The binder, a nanobody, covers a mostly helical surface of a DUF1638 domain-containing protein from unclassified Lentisphaerota. Hydrophobic and charged side chains lie side by side on these helices, with loops at their edges.

Target sequence, which may be one domain of the protein: MRLKLICCEVMFREVSFLVANSPHICDAVFLPKGLHDLGVEKMRPRLQEQIDGIPEGSCDAILLGYGLCNNGIAGLTARHTKLVVPRAHDCITLFLGSRRKYREMFDANPGTYYRTSGWIERGDGENIDDMTISRKLGLQMKYDELVEKYGEDNARYVMETMGDMTANYDRVVFIKMGLDCEKSFEKLAEIDAKEKGLNFQKVDGSMVILRRLINGEWGDDFLVVHPGESIQASHDDGVVKVAK

Starting nanobody: EVQLQASGGGLVQAGGSLRLSCAASGRTFSSYIMAWFRQAPGKEREFVTAISPSSNKTSYTDSVKGRFTISRDNAKNTVYLEMNSLKPEDTAVYYCATISLFNILYVYEASSADYWGQGTQVTVSS

Modelled complex:
Amino acid sequence: MRLKLICCEVMFREVSFLVANSPHICDAVFLPKGLHDLGVEKMRPRLQEQIDGIPEGSCDAILLGYGLCNNGIAGLTARHTKLVVPRAHDCITLFLGSRRKYREMFDANPGTYYRTSGWIERGDGENIDDMTISRKLGLQMKYDELVEKYGEDNARYVMETMGDMTANYDRVVFIKMGLDCEKSFEKLAEIDAKEKGLNFQKVDGSMVILRRLINGEWGDDFLVVHPGESIQASHDDGVVKVAK
Amino acid sequence: EVQLQASGGGLVQAGGSLRLSCAASGRTFSSYIMAWFRQAPGKEREFVTAISPSSNKTSYTDSVKGRFTISRDNAKNTVYLEMNSLKPEDTAVYYCATISLFNILYVYEASSADYWGQGTQVTVSS
């Protein structure tokens, strides 16, 4: 098959490794890391522009190397070519290789910052303060949406509960993907965590979701979106579904 | 892996009171948002109230605010709903549910719940 992959630059090393080993022709486009921080209104148009720019008949499928990412992919529409998207809440699922594992780690300790080699390589020595500013802007946009739907008191409950989770962040987890250059980035993450007074831990990740995406092995962990259909958040274990 | 047992429903006159209980077994109860939803005949399940894992934050649908009080006892793995000044429109099957903090953005939607109790009937006569 000929496949077009649209994904975040933080996955450059993992995707490049997998593309080089795929039985298919996979042409990857990498978008900036900061796109996730701009919110749905800016993320969705940028992704849709990439999809719309792929000519009819030029590939067999368009692959999205993105999770739901705070609804950033919700509303994306398949034009002439089917879309394939992983059932992932965000990029952490793609690096861990399991939405169940991510859910279990989150439920055990919500106060976790996740790091990968790509996150460190593509950032300015990324720190908590930069995320705080971007998070505040995203929370305000979400607050207004919640107020319209559920009223001010109920929107405040959600935002305060989210704020409590982020105010109590106490650890950094480095996700090991098994790439040769990884150890230097792991060390940088450890040093940064210690300077910020955060506990540092490591976990083994897996390329299994990204590999299946790139190798055309689209089973239960993927949503296939046919021409004319759009992506919708399902708000359950399936993560995403087709909108009609 | 989590089982919820709701109880305390019944028939009560308008203006009366009931106390619902929901006992949880299985995984750590104190890690979850606990919620009550209700379903009137011919209607969809609707959000009633939720309480945070730390018990310090609560949320209520507008129609029950000031009349209903949610509480939890993490040592007993039990959540309670004190219902006062009951009205005929409160008649419904009441369900307790668990919601992960992972799903906090969708806490008011029934689809966000991981586990459900079997429900307990509350009937308020005029």
């Amino acid at each position: 098959m000929r496949l077009k992959l649209i994904c975040c630059e933080v996955m450059f090393r993992e995707v490049s490794f997998l593309v080089a080993n795929s039985p298919h022709i996979c042409d990857a486009v990498f978008l900036p890391k900061g796109l996730h921080d701009l919110g749905v209104e800016k993320m969705r148009p940028r992704l849709q522009e990439q999809i719309d720019g792929i000519p009819e008949g030029s590939c067999d499928a368009i692959l999205l190397g993105y999770g739901l990412c705070n609804n950033g992919i919700a509303g994306l529409t398949a034009r002439h070519t089917k879309l394939v998207v992983p059932r992932a809440h965000d990029c952490i699922t793609l690096f861990l290789g399991s939405r169940r594992k991510y859910r279990e780690m989150f439920d055990a300790n919500p106060g976790t910052y996740y790091r990968t080699s790509g996150w460190i390589e593509r950032g300015d020595g990324e720190n908590i303060d930069d995320m705080t500013i971007s998070r505040k802007l995203g929370l305000q946009m979400k607050y207004d949406e919640l107020v319209e739907k559920y009223g001010e008191d109920n929107a405040r409950y959600v935002m305060e509960t989210m704020g409590d989770m982020t105010a109590n962040y106490d650890r950094v987890v480095f996700i090991k993907m098994g790439l040769d250059c990884e150890k230097s980035f792991e060390k940088l993450a450890e040093i940064d965590a210690k300077e910020k007074g955060l506990n540092f831990q490591k976990v083994d990740g897996s390329m299994v979701i990204l590999r299946r995406l790139i190798n055309g092995e689209w089973g239960d962990d993927f949503l296939v979106v046919h021409p004319g259909e759009s992506i919708q958040a399902s708000h359950d274990d399936g993560v995403v579904k087709v909108a009609k | 892996e989590v089982q919820l047992q709701a109880s305390g429903g019944g028939l009560v006159q308008a203006g009366g009171s009931l106390r619902l209980s929901c006992a949880a077994s299985g995984r750590t109860f104190s890690s979850y948002i606990m919620a009550w939803f209700r379903q009137a005949p011919g209607k969809e399940r609707e959000f009633v109230t939720a309480i945070s894992p730390s018990s310090n934050k609560t949320s209520y649908t507008d129609s029950v605010k000031g009349r209903f009080t949610i509480s939890r006892d993490n040592a007993k793995n039990t959540v309670y709903l004190e219902m006062n000044s009951l009205k005929p429109e409160d008649t419904a099957v009441y369900y307790c549910a668990t919601i992960s903090l992972f799903n906090i953005l969708y806490v008011y939607e029934a689809s966000s719940a991981d586990y459900w109790g079997q429900g307990t009937q509350v009937t308020v006569s005029s």

All structures and outcomes here are computed predictions, and no binding has been measured. Residues are numbered sequentially along each chain, not by an antibody scheme. Every swap is in the binder, and each mutant is compared with the parent sequence, the best design up to that point.

## Mutant 1: positions 31 and 57

S31N/K57H is predicted to bind better and becomes the parent sequence. In CDR2, H57 still rests on target Y157 and E160, but replaces lysine's salt bridge to D164 with hydrogen bonds to both E160 and D164. In CDR1, N31 just reaches the target, while neighbouring Y32 gains a hydrogen bond to target D107. Either swap could be responsible.

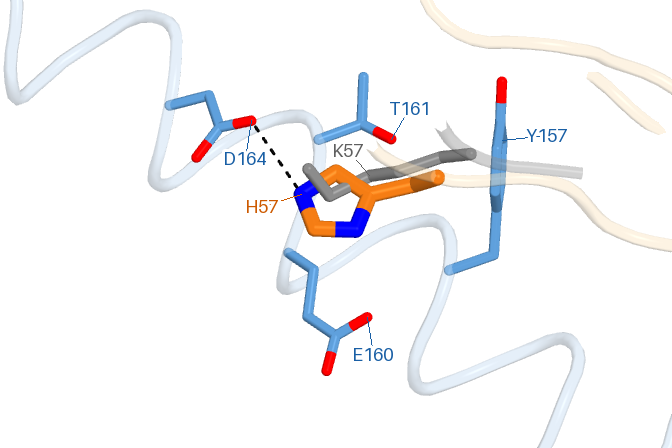
K57H beside target Y157, E160, T161 and D164, with the old side chain in gray, the new one in orange and target residues in blue. Each close-up shows one of several predicted models, with close polar atoms joined by dashes; the discussion ignores those that don't recur across predictions.

## Mutant 2: positions 57 and 100

Predicted affinity is much lower for H57A/S100R. Alanine keeps only the contact with target Y157 and cannot hydrogen-bond to the acidic pair. In CDR3, R100 forms a salt bridge with target D107 but brings positive charge close to target R103, whose salt bridge to binder D114 disappears. Both the lost bonds and the repulsion may contribute.

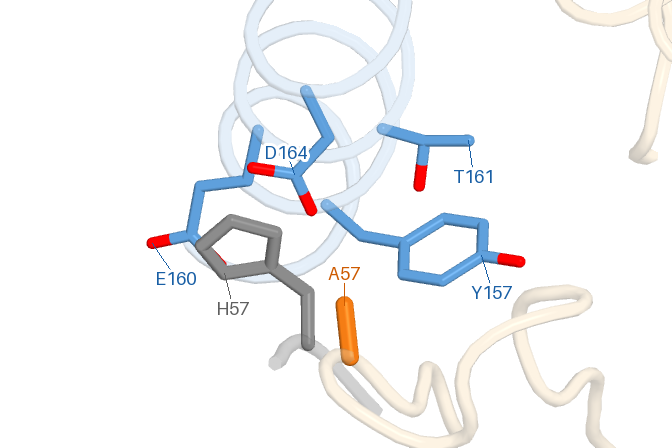
H57A with target Y157, E160, T161 and D164.

## Mutant 3: positions 33 and 56

I33V/N56Y is predicted to weaken binding. Binder residue 33 only grazes target Y157 in either form, and CDR2's Y56 finds no stable partner where asparagine brushed target D164. Farther away, binder Y60 loses its backbone hydrogen bond to target N154, but the contacts offer no clear explanation.

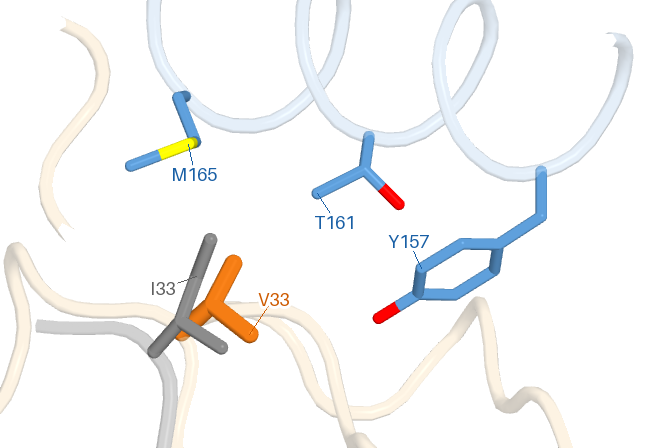
I33V near target Y157, T161 and M165.

## Mutant 4: positions 31 and 104

With N31H/I104T, the modelled interface deteriorates. H31 lies against target D107 and A108, although binder Y32 loses its hydrogen bond to D107. In CDR3, T104 touches the same target residues as isoleucine, V158, T161 and M162. A smaller, polar side chain probably suits this largely hydrophobic patch less well.

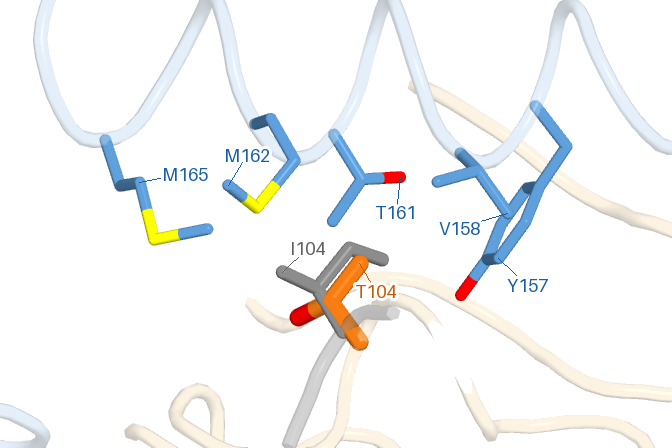
I104T among target Y157, V158, T161, M162 and M165.

## Mutant 5: positions 32 and 100

Y32K/S100D is predicted to bind worse. K32 gives up tyrosine's packing and hydrogen bond with target D107. D100 pairs with target R103 but sits near the like-charged D107, and binder D114 again loses its salt bridge. Mirroring S100R, this suggests that either charge at position 100 attracts one target neighbour while repelling the other.

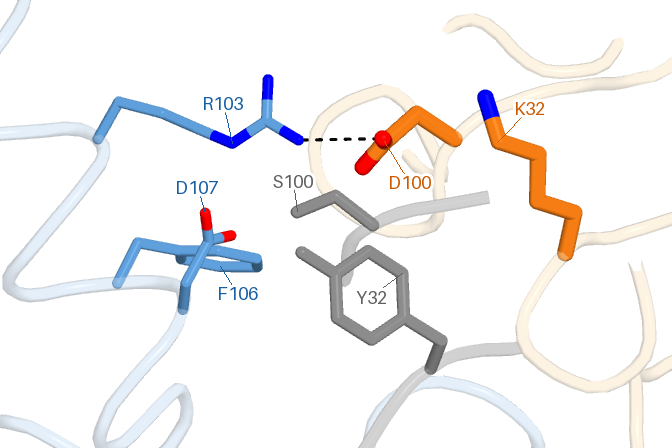
S100D and Y32K with target R103, F106 and D107.

## Mutant 6: positions 108 and 109

Y108G/E109D leaves predicted affinity about the same, and the parent sequence is kept. Glycine removes a CDR3 ring that lay against target Y150, N154 and V158. D109 now contacts target Y150, whereas glutamate hydrogen-bonded to H235. Binder S59 and Y60 gain hydrogen bonds to target D153, so either the ring matters little or these shifts compensate.

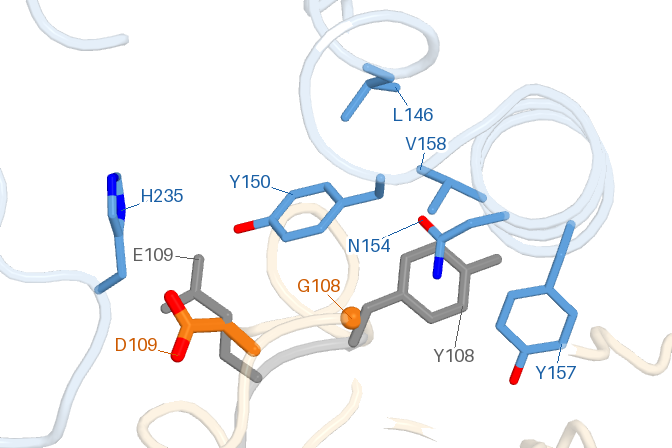
Y108G and E109D with target L146, Y150, N154, Y157, V158 and H235.

## Mutant 7: positions 59 and 108

Predicted affinity is lower for S59M/Y108K. In CDR2, M59 spreads across target D153, N154 and Y157, while adjacent Y60 loses its backbone hydrogen bond to N154. K108 only brushes target D153, forming no salt bridge. Since a mutant lacking the tyrosine ring has already held level, bulk at position 59 is a plausible cause.

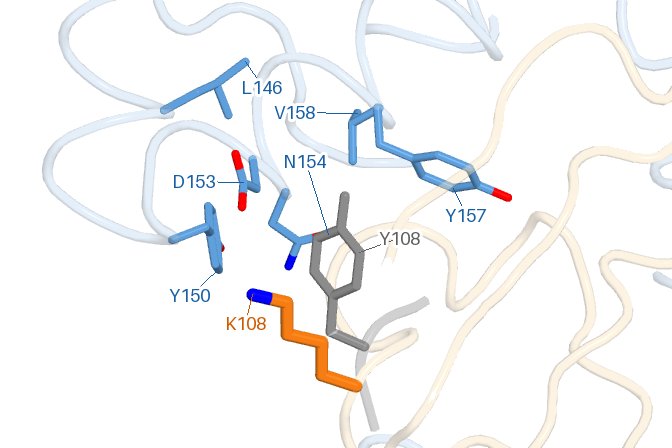
Y108K with target L146, Y150, D153, N154, Y157 and V158.

## Mutant 8: positions 102 and 105

F102D/L105W is predicted to bind far worse, and its placement on the target is too uncertain to assign contacts. In the parent sequence, CDR3's F102 nestles among target H89, Y102, R103 and F106, while L105 meets target L139 and K142. Burying a carboxylate in the largely aromatic site is probably costly, and tryptophan may be too large for its place.

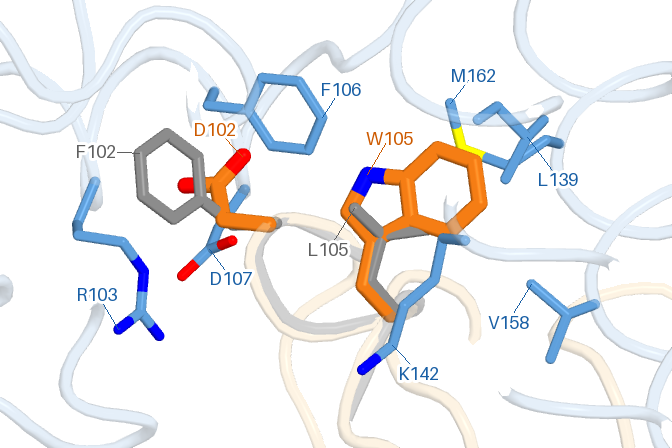
L105W and F102D, laid onto the parent sequence's pose, with target R103, F106, D107, L139, K142, V158 and M162.

## Mutant 9: positions 59 and 114

The modelled interface deteriorates with S59R/D114E. CDR3's E114 preserves the salt bridge to target R103. R59 covers target D153, N154 and Y157 and hydrogen-bonds to N154, but binder Y60 loses its own bond there. As with methionine, a long side chain at 59 adds contact without evident benefit.

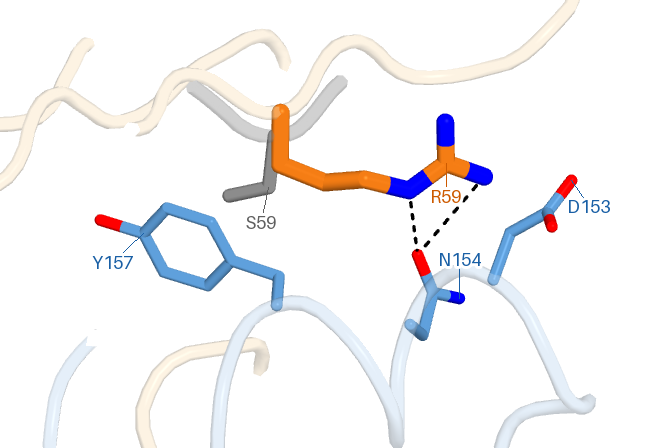
S59R with target D153, N154 and Y157.

## Mutant 10: positions 31 and 103

N31V/N103T is predicted to weaken binding. V31 grazes target P110 and M165 and no longer reaches D107, while CDR3's T103 loses asparagine's faint contact with target R103. Binder S100 also loses its hydrogen bond to target D107. These peripheral swaps may act indirectly, by shifting the loops.

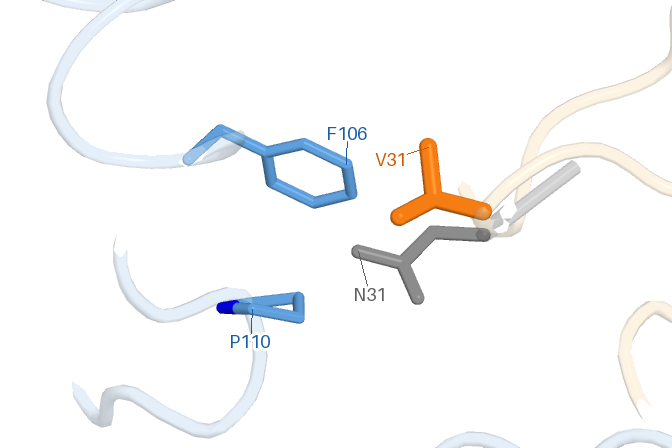
N31V near target F106 and P110, with the old binder laid onto the new pose.

## Mutant 11: positions 102 and 108

F102M/Y108F is predicted to bind about as well as the parent sequence and is not adopted. M102 fills the same site among target H89, Y102, R103 and F106, suggesting that a flexible hydrophobic chain can stand in for a ring. F108 keeps tyrosine's packing and adds target Y157, but lacks the hydroxyl to bond with the N154 backbone.

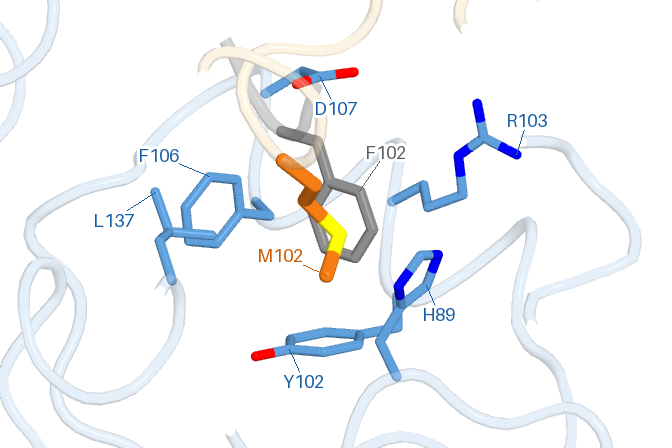
F102M among target H89, Y102, R103, F106, D107 and L137.

## Mutant 12: positions 104 and 108

Predicted affinity is higher for I104L/Y108R, which becomes the parent sequence. L104 retains target V158, T161 and M162 and also reaches L137 and Y157, so leucine's shape may fill the patch better. R108 trades much of the ring's packing for a salt bridge with target D153, which lysine does not make in mutant 7. The two contributions cannot be separated.

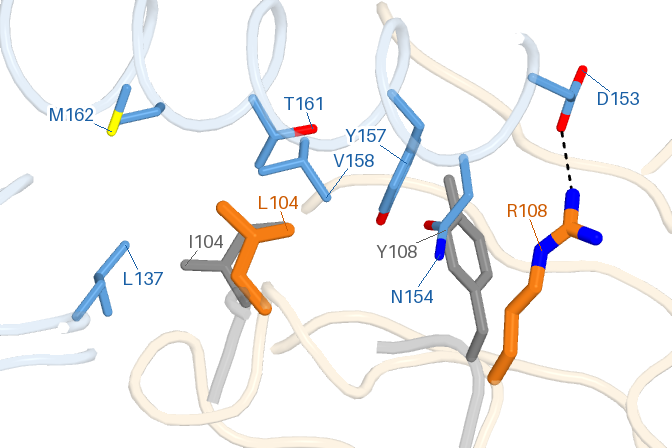
I104L and Y108R with target L137, D153, N154, Y157, V158, T161 and M162.

## Mutant 13: positions 27 and 31

R27V/N31E is predicted to bind much worse. CDR1 position 27 has no lasting target contact in either form. N31 sits against target D107 and A108 in the current parent sequence, whereas E31 scarcely reaches them, and binder L101 loses its backbone hydrogen bond to D107. Repulsion from this acidic residue is plausible, though R27V could also alter the loop.

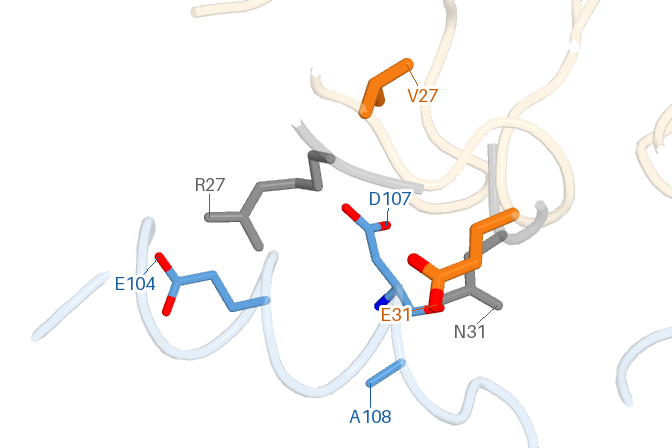
N31E and R27V with target E104, D107 and A108.

## Mutant 14: positions 102 and 111

With F102M/S111K, the modelled interface improves, and both swaps enter the parent sequence. M102 again matches phenylalanine's contacts. In CDR3, K111 extends where serine hardly reached, lying on target H235 and hydrogen-bonding to the S234 backbone, despite the nearby positive charge of target K241. These additions make K111 the likelier contributor, although it is not tested alone.

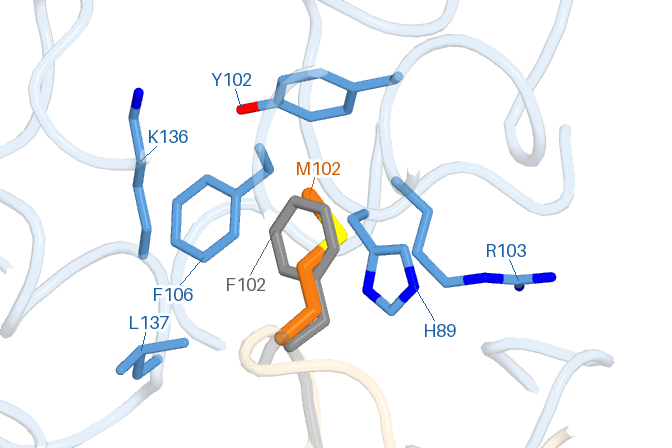
F102M among target H89, Y102, R103, F106, K136 and L137.

## Mutant 15: positions 101 and 106

L101I/Y106E is predicted to weaken binding greatly. In CDR3, I101 still meets target F106 and M165 but loses leucine's packing and backbone hydrogen bond with D107. E106 keeps contact with target H235, while binder E109 loses its hydrogen bond there. Branching next to the backbone at 101 may fit poorly, and the added charge at 106 may also count.

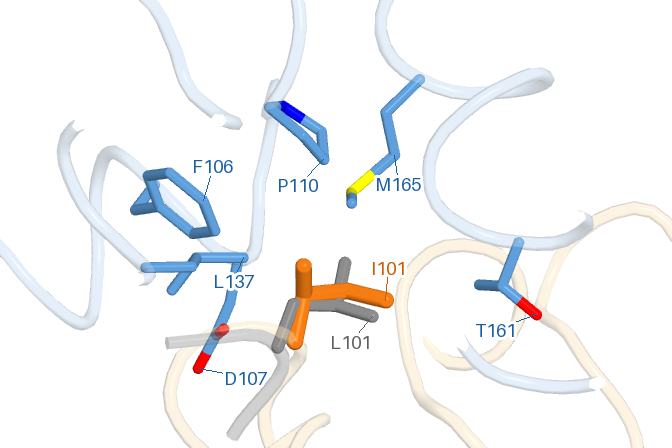
L101I with target F106, D107, P110, L137, T161 and M165.

## Mutant 16: positions 59 and 101

Predicted affinity is far lower for S59G/L101G. G101 keeps the backbone hydrogen bond to target D107 but has no side chain to cover F106 and M165. G59 loses serine's hydrogen bond to target D153, and binder R108 loses its salt bridge to the same residue. Lost packing, lost polar contacts and greater flexibility could all be involved.

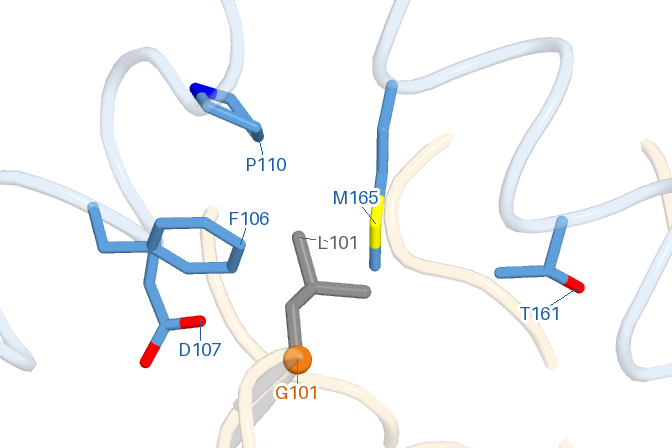
L101G with target F106, D107, P110, T161 and M165.

## Mutant 17: positions 101 and 105

The modelled interface deteriorates sharply with L101P/L105P. P101 still contacts target F106, D107 and M165 but has no backbone NH to donate to D107. P105 keeps target L139 and loses Y150. The prolines may also force CDR3 into a less suitable shape.

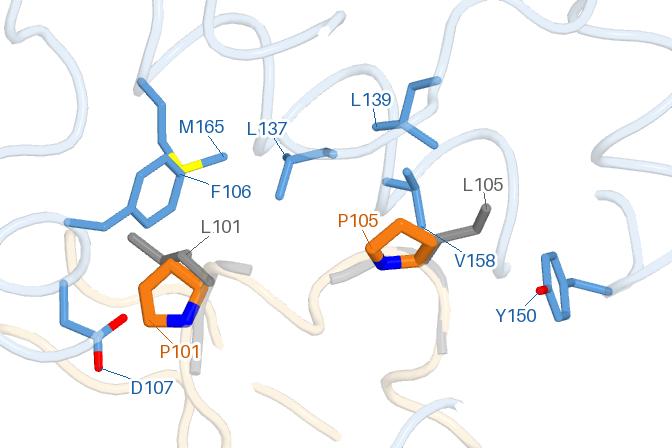
L101P and L105P with target F106, D107, L137, L139, Y150, V158 and M165.

## The resulting design

The best design overall is mutant 14, which carries S31N/K57H/F102M/I104L/Y108R/S111K. It has a confidently modelled interface and is predicted to bind far better than the starting nanobody.

Final sequence: EVQLQASGGGLVQAGGSLRLSCAASGRTFSNYIMAWFRQAPGKEREFVTAISPSSNHTSYTDSVKGRFTISRDNAKNTVYLEMNSLKPEDTAVYYCATISLMNLLYVREAKSADYWGQGTQVTVSS

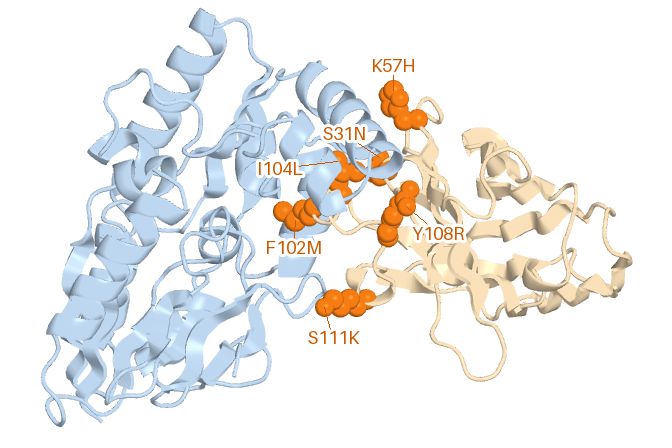
The whole final complex, with the target in pale blue, the binder in pale orange and side chains that differ from the start as orange spheres.

## What the predictions favor

Because the swaps come in pairs, preferences at single positions are inferences. The predictions favor a hydrophobic CDR3 core: leucine at 101 against target F106 and M165, phenylalanine or methionine at 102 beside target H89 and Y102, and leucine at 104 and 105 over the target surface formed by L137, L139, Y150, V158 and M162.

Around this core, they favor polar partners for the target's charges. Binder N31 and a small, neutral S100 sit by target D107, and binder D114 pairs with target R103. Binder H57 bonds to target E160 and D164, while binder S59 and R108 engage target D153, although position 108 also tolerates glycine or phenylalanine. Binder Y106, E109 and K111 meet the target's H235 loop.

The changes to avoid, on these predictions, are either charge at 100, acid at 31 or 102, long side chains or glycine at 59, alanine at 57, threonine at 104, tryptophan or proline at 105, and isoleucine, glycine or proline at 101.